An arginine projecting from a helix marked out the binding site on the target, a bacterial DUF503 domain-containing protein. The rest of the site lay in strands and loops, including both ends of the chain. The binder was a helical miniprotein of 92 residues.

Target sequence: MQVVACRITLHLADNHTLKGKRQVVQALTARLRNRFNVSVAEVDSHDLWQTATLGLAVVAPDGAQAQRTIEQVVHFIEDSVRGEGEVVDFQTEYMPGVL

Starting binder sequence: SRMEEAMVLLFKVLPLDNQGFANFISALVKEPGKIERFKKVSKVVAKEEPELAKAFLEKLKEHAKEVKDPEEKRKTEQLVSAMESALKEALS

A model of the two together, with the target as the first chain:
């Protein structure tokens, strides 16, 4: 079992309300859960209209499969938000066999 | 540190997805040595984010009540005990 923690920061340049951000985030997280075997939620920047900070957990049989899932997730997020926003930061941390 | 931040992030995300949480705990207790590794992670999170660790502990306790397999349940209770101990140490 390999566990990877991801923090993903989105900039939503055309969004001007918290309600609008919440709708984008809720739609994106639902699609991520349906498409991938991942846990995902907004974990920071809750009060910002144009910044969404997502936490994502990947649990995979091995590091190679975890890496493939992470790459697919990043591309999916980039494609899903194209025209509304962009990924401005993406940080991954492989737990050292801990979880 | 980045590793400590990642441990905290993991504890924020996993409890928000009930099925993901259950799958994670089940996989954890079935793999040799993972309970001891969880004890180490619990100490870090309890020290850095005690309220987060408390919330995770409550979710873990509720999950343990739902585990039907006796061996898996005993191992899950070991995780509960590890987090309780980590919080007691961190708050003393």
């Amino acid at each position: 079992m390999q566990v990877v923690a991801c923090r993903i920061t989105l900039h939503l340049a055309d969004n001007h309300t918290l309600k609008g951000k919440r709708q984008v985030v809720q739609a994106l997280t639902a699609r991520l859960r349906n498409r991938f075997n991942v846990s995902v939620a907004e974990v920071d920047s809750h009060d910002l209209w144009q910044t969404a900070t997502l936490g994502l957990a990947v649990v995979a049989p091995d590091g190679a499969q975890a890496q493939r899932t992470i790459e697919q997730v990043v591309h999916f997020i980039e494609d899903s938000v194209r025209g509304e926003g962009e990924v401005v930061d993406f940080q991954t941390e492989y737990m050292p066999g801990v979880l | 540190s980045r590793m400590e931040e990642a441990m905290v992030l993991l504890f924020k995300v996993l409890p928000l997805d009930n099925q993901g949480f259950a799958n994670f705990i089940s996989a954890l207790v079935k793999e040799p040595g993972k309970i001891e590794r969880f004890k180490k992670v619990s100490k870090v999170v309890a020290k850095e984010e005690p309220e987060l660790a408390k919330a995770f502990l409550e979710k873990l306790k509720e999950h343990a009540k739902e585990v039907k397999d006796p061996e898996e349940k005993r191992k899950t209770e070991q995780l509960v005990s590890a987090m309780e101990s980590a919080l007691k140490e961190a708050l003393s």

All structures and binding effects described here were computed, and none was measured. Each step applied substitutions to the best design so far, called the baseline, and was judged against it. Residues belong to the binder unless identified as the target's.

## Step 1: K39Y

K39, in helix 3, had no lasting contact with the target. The K39Y variant was predicted to bind far better and became the baseline. The tyrosine made no lasting contact either. Elsewhere, D17 settled against target S39, while K34 left target M1 and V41 left target V98. These shifts did not readily explain so large a gain.

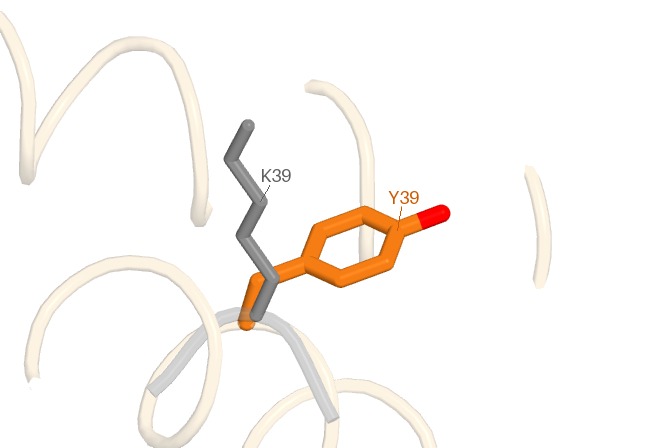
K39Y, with the old side chain gray and the new one orange; target residues, blue in close-ups, were too distant to draw. These views use one predicted model apiece and draw its polar contacts as dashes; the description keeps to bonds found in a majority of the models.

## Step 2: V13I/E48M

V13, in helix 1, rested on target S39, V40 and G55, while E48, in helix 3, lay outside the interface. V13I/E48M was predicted to benefit binding and was carried forward. Isoleucine kept the valine's contacts and also reached target L56 and A57. Its extra carbon may have filled space over the strands, although its effect was not separated from that of E48M.

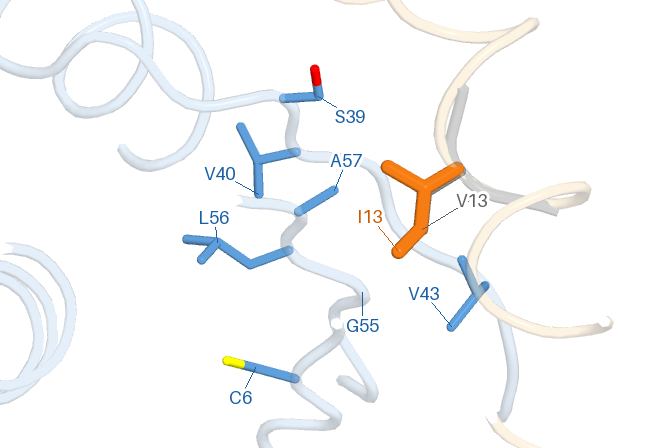
V13I beside target S39, V40, G55, L56 and A57.

## Step 3: I13V/N18D/E31V

I13 spanned the target strands, N18 in helix 2 had no steady partner, and loop residue E31 touched target M1 and hydrogen-bonded to its backbone. With I13V/N18D/E31V, the modelled complex seemed about as tightly bound, and the baseline stood. V13 gave up target L56 and A57, and V31 lost the hydrogen bond. New contacts, from L9 to target C6 and from A27 and L28 to target M1, may have compensated.

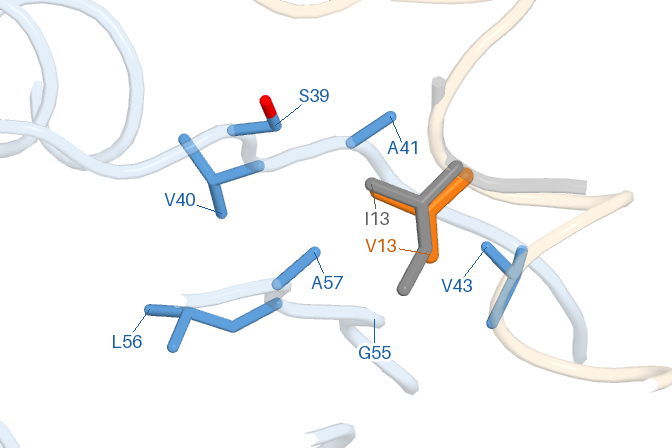
I13V beside target S39, V40, G55, L56 and A57.

## Step 4: N18D

The noncontacting N18 was next changed alone. N18D left the predicted hold on the target far looser and was discarded. D18 also lacked a partner, but its neighbour D17 lost a hydrogen bond to the backbone of target V40. An adjacent negative charge may have unsettled D17, though this depended on context, since step 3 had tolerated it.

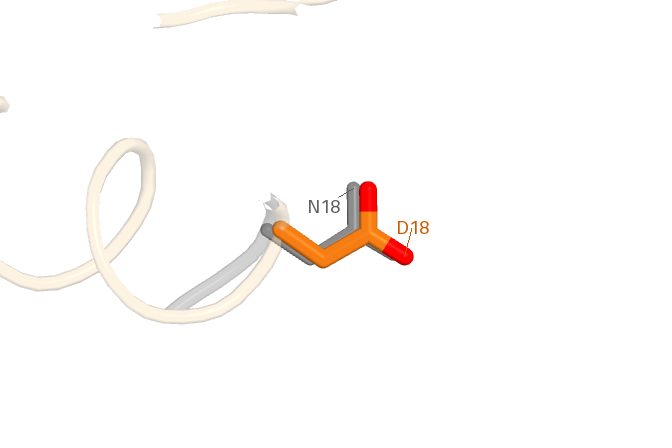
N18D, with no target residue near enough to draw.

## Step 5: L9N/L14I/K34Q

In helix 1, L9 lay against target A5, R7 and V43, and L14 grazed target S39 and A57. K34, in helix 3, touched target M1 and L99, hydrogen-bonding to the latter's backbone. On introducing L9N/L14I/K34Q, predicted binding fell sharply. The variant could not be placed reliably on the target and was dropped. A polar group in place of L9 was a plausible cause, but any of the substitutions could have contributed.

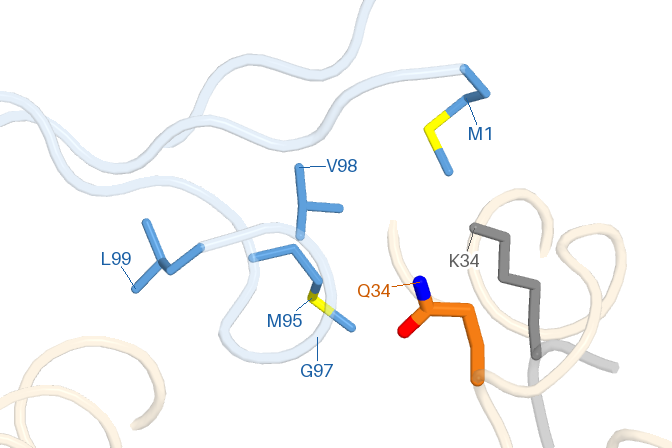
K34Q near target M1, V98 and L99.

## Step 6: E31V

E31, the loop partner of target M1, was now replaced alone. The E31V variant was expected to bind worse and was not kept. Valine still touched target M1, but its side chain could not hydrogen-bond. That loss may have mattered in this background, even though R37 gained a hydrogen bond to the backbone of target G97.

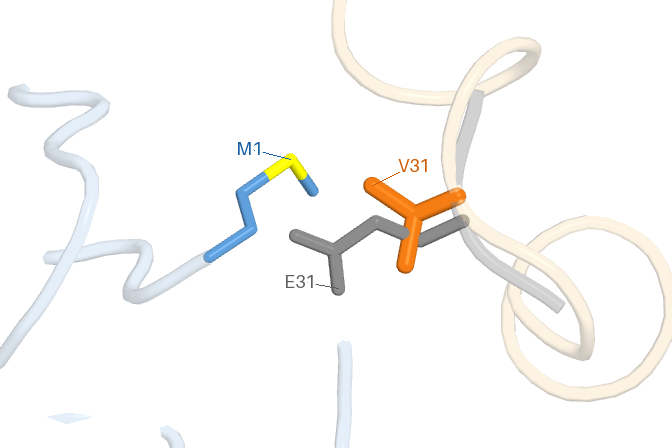
E31V beside target M1.

## Step 7: I13V/E62A

I13 covered target S39, V40 and G55 through A57, whereas E62, in helix 4, made no steady contact. I13V/E62A was predicted to be strongly detrimental and was rejected. V13 lost target A57, and A62 stayed out of the interface. So small a change in contacts explained the result poorly, and the penalty could not be assigned to either substitution.

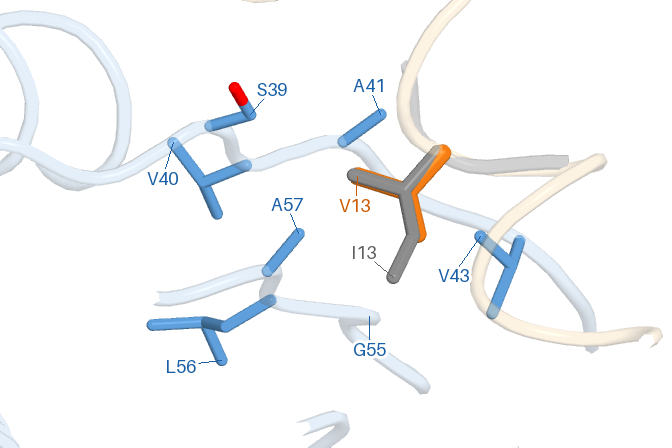
I13V near target S39, V40, L56 and A57.

## Step 8: I13L

I13, on the same strand patch, was exchanged for its isomer. With I13L, the modelled complex seemed more loosely bound, so isoleucine stayed. Leucine traded target S39 for A41, while L16 lost target A41 and D17 no longer leaned on target R33. Because the two isomers are alike in size, the position of the branch probably mattered.

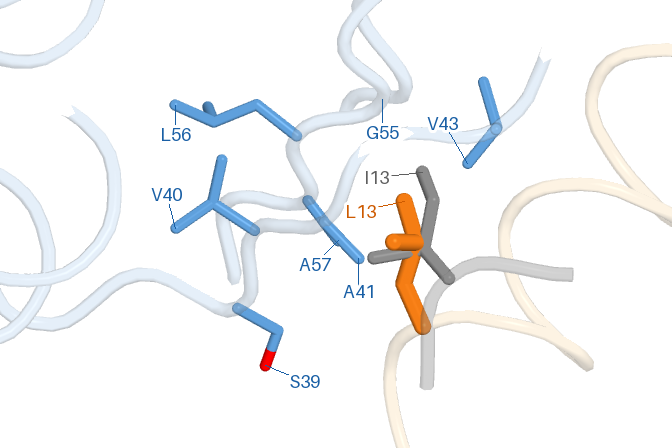
I13L among target S39, V40, A41 and G55.

## Step 9: V41A

V41, in helix 3, touched the target's terminal residue, L99. V41A left the computed hold looser and was set aside. Alanine still reached target L99, but R37 lost it, and helix 1 contacts shifted around target M95. The smaller side chain probably gave the target's hydrophobic tail less support.

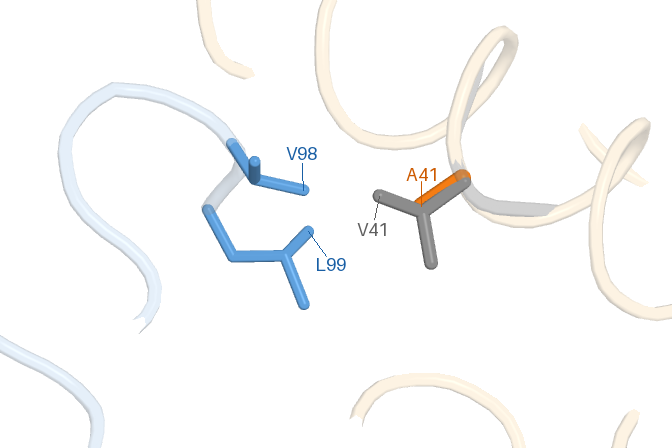
V41A beside target V98 and L99.

## Step 10: D17H/R37P

Loop residue D17 formed a salt bridge with target R33, the helical arginine, touched target S39 and hydrogen-bonded to the backbone of target V40. R37, in helix 3, lay along target G97, V98 and L99. Predicted binding went down with D17H/R37P, and neither was retained. H17 merely touched target R33, and P37 kept only target V98. Both the lost polar bonds and proline's tendency to disrupt helices could have contributed.

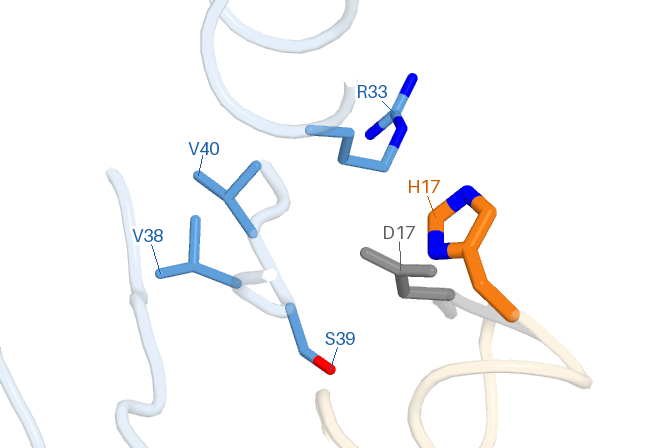
D17H near target R33, S39 and V40.

## Step 11: L9E

L9 sat against target A5, R7 and V43. The L9E variant was predicted to bind far worse and was discarded. No dependable binding geometry emerged. Although target R7 offered a positive charge nearby, the patch probably required a hydrophobic side chain, because burying a carboxylate strips it of water. This reading also fitted the L9N-containing variant of step 5.

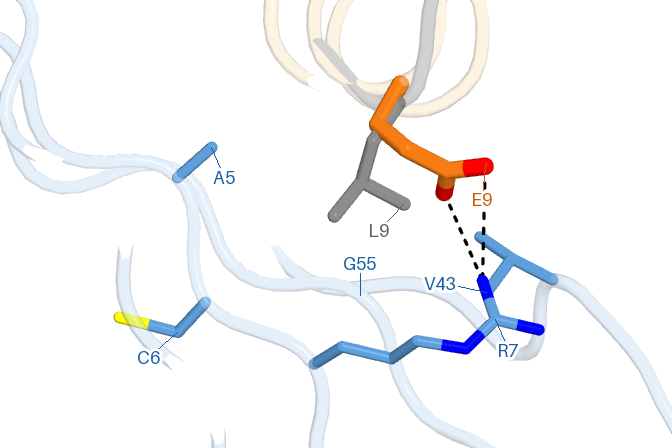
L9E beside target A5, C6, R7 and V43.

## Step 12: M3F/M7F/I13E

Along helix 1, M3 touched target E93, M95 and V98, M7 touched target M95, and I13 covered its strand patch. M3F/M7F/I13E was predicted to be severely detrimental and was rejected. The binder's placement became too uncertain to assign contacts. A buried charge at position 13 was one likely cause, and crowding by the rigid phenylalanines was another.

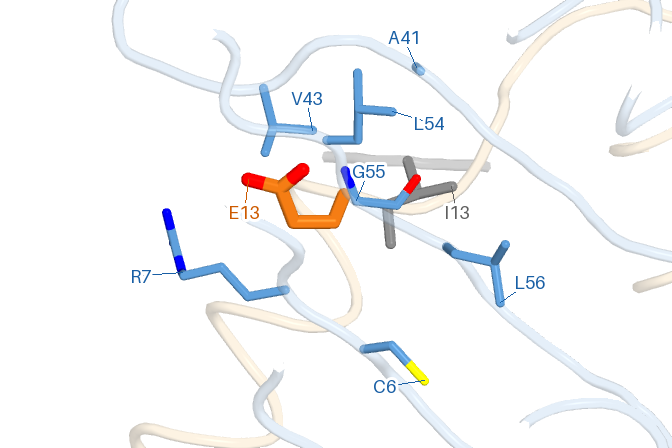
I13E, with the variant superimposed on the earlier design's pose, near target A41, V43, G55 and L56.

## Step 13: D17R

D17, paired with target R33 and the backbone of target V40, had its charge reversed. With D17R, the modelled complex seemed far more loosely bound, and aspartate stayed. R17 lay against target R33, bringing like charges together, and I13 lost target S39 and V40. Repulsion in place of attraction probably disturbed the neighbouring packing as well.

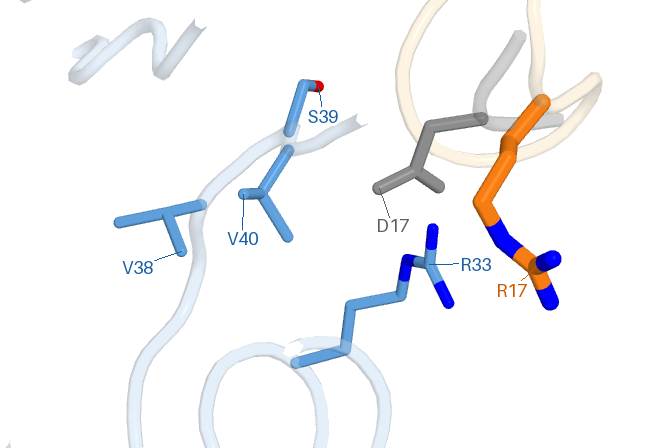
D17R beside target R33, S39 and V40.

## Step 14: A27V

A27, in helix 2, only brushed target M1 and V59. A27V left the predicted hold looser and was not adopted. Valine made fuller contact with target M1, but F24 lost target V3 and M3 lost target E93. The added bulk may have nudged the binder away from better contacts.

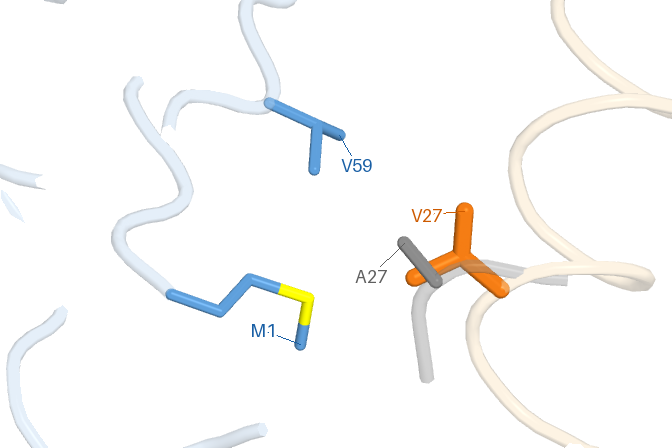
A27V near target M1 and V59.

## Step 15: I13V/P15Y/E31V

I13 lay on the strands and E31 bonded to target M1, while P15, in helix 1, had no steady partner. Predicted binding went up with I13V/P15Y/E31V, which became the baseline. V13 lost target L56 and A57, V31 lost the hydrogen bond, and Y15 made no lasting contact. However, L9, L10 and K12 gained target C6, M95 and V43, respectively. Removing proline may have let helix 1 seat better. The other two substitutions had brought no gain in earlier variants, but P15Y was never tested alone.

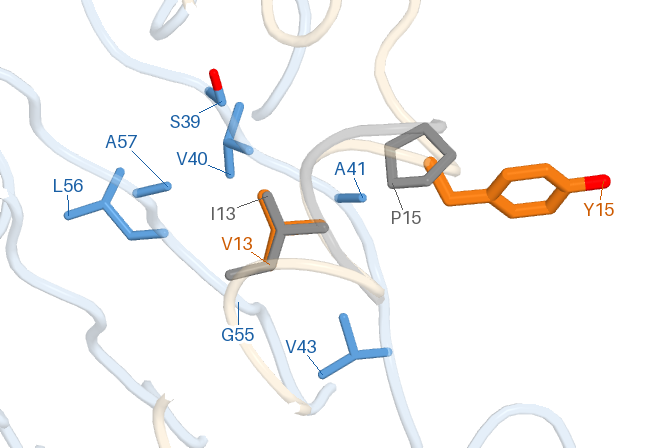
I13V and P15Y, with target S39, V40, V43 and G55.

## Step 16: V13I/L16E/K34Q

V13 touched target S39, V40 and G55, L16 in helix 1 touched target A41, and K34 hydrogen-bonded to the backbone of target L99. The V13I/L16E/K34Q variant was expected to bind worse and was dropped. I13 regained target L56 and A57, but E16 put a charge against target A41 and Q34 lost contact with the target. The latter changes may have outweighed any benefit from isoleucine.

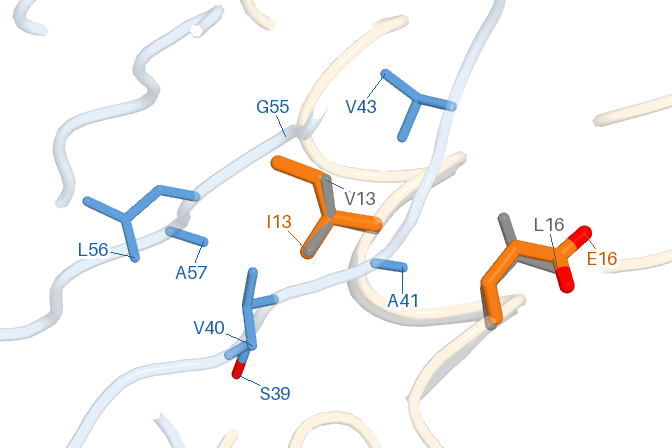
V13I and L16E near target A41, G55, L56 and A57.

## Step 17: A6Q/R37F/V41A

A6, in helix 1, touched target E93. R37 lined the target's tail and hydrogen-bonded to its backbone at G97, and V41 touched target L99. A6Q/R37F/V41A was predicted to be strongly detrimental and was rejected. Q6 kept its partner, but F37 moved to target M95, A41 lost contact, and K34 lost its hydrogen bond. Together, the substitutions appeared to release the tail from helix 3.

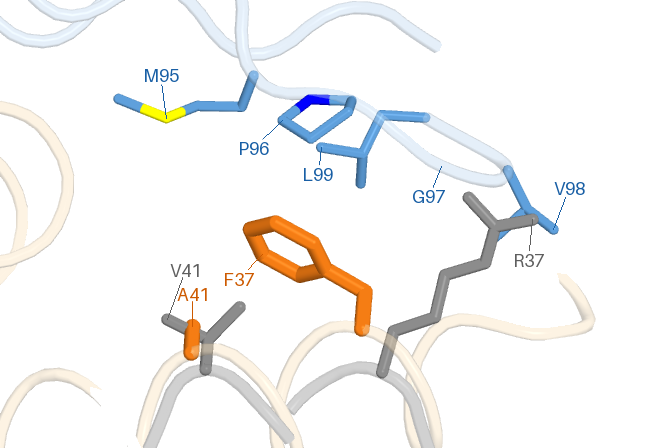
R37F and V41A beside target M95, G97, V98 and L99.

## Step 18: R2V/A27G/F38I

R2, in helix 1, formed a salt bridge with target E93. A27 grazed target M1 and V59, and F38, in helix 3, grazed target L99. With R2V/A27G/F38I, the modelled complex seemed more loosely bound, and the baseline stood. V2 touched target E93 without pairing charges, G27 lost contact, and I38 rested on target L99. The missing salt bridge or a more flexible helix 2 could have been responsible.

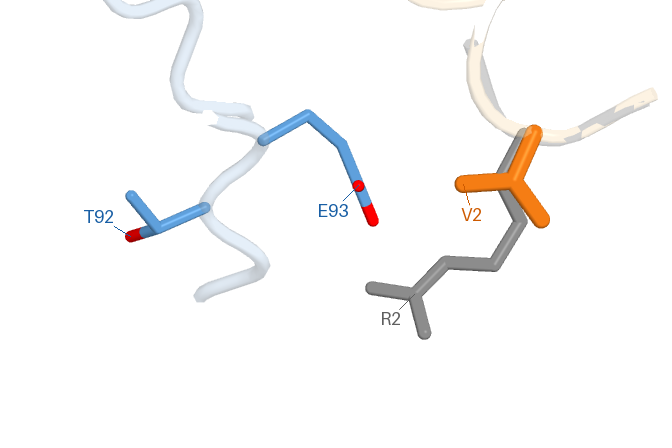
R2V beside target T92 and E93.

## What the predictions favored

The best design came from step 15 and was predicted to bind far better than the starting binder. It carried P15Y/E31V/K39Y/E48M, with position 13 returned to valine.

Final binder sequence: SRMEEAMVLLFKVLYLDNQGFANFISALVKVPGKIERFYKVSKVVAKMEPELAKAFLEKLKEHAKEVKDPEEKRKTEQLVSAMESALKEALS

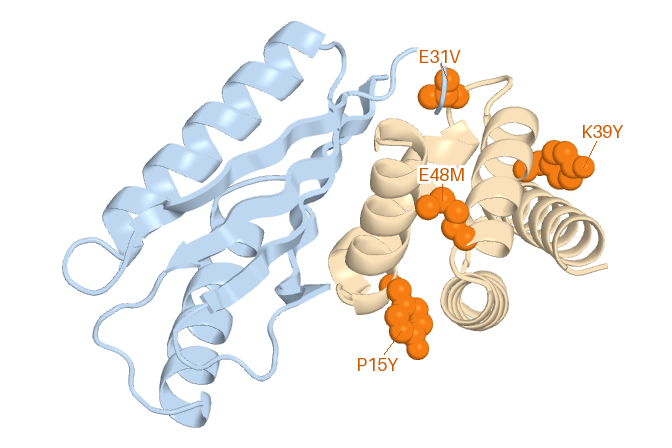
The final complex, with the target pale blue, the binder pale orange and the side chains that differed from the start as orange spheres.

The predictions favored a hydrophobic face on helix 1, with M3, L9, L10, V13 and L16 laid across the target's strands and the adjoining loop. Position 9 suited leucine, and position 13 suited a beta-branched residue, valine or isoleucine according to context. Beside them, F24 covered target V3 and V59, and alanine was preferred to valine at position 27.

Around this core, the favored design paired D17 with target R33 and the backbone of target V40, and R2 with target E93. The long, basic K34 and R37 hydrogen-bonded to the backbone of the target's tail, while V41 supported target L99.

The predictions argued against polar or charged groups in the hydrophobic face, a positive charge opposite target R33, and removal of the side chains holding the tail. Aspartate at position 18 was also risky. Finally, Y15, Y39 and M48 all arrived in favorable steps without steadily touching the target, which suggested that positions outside the interface also deserved attention.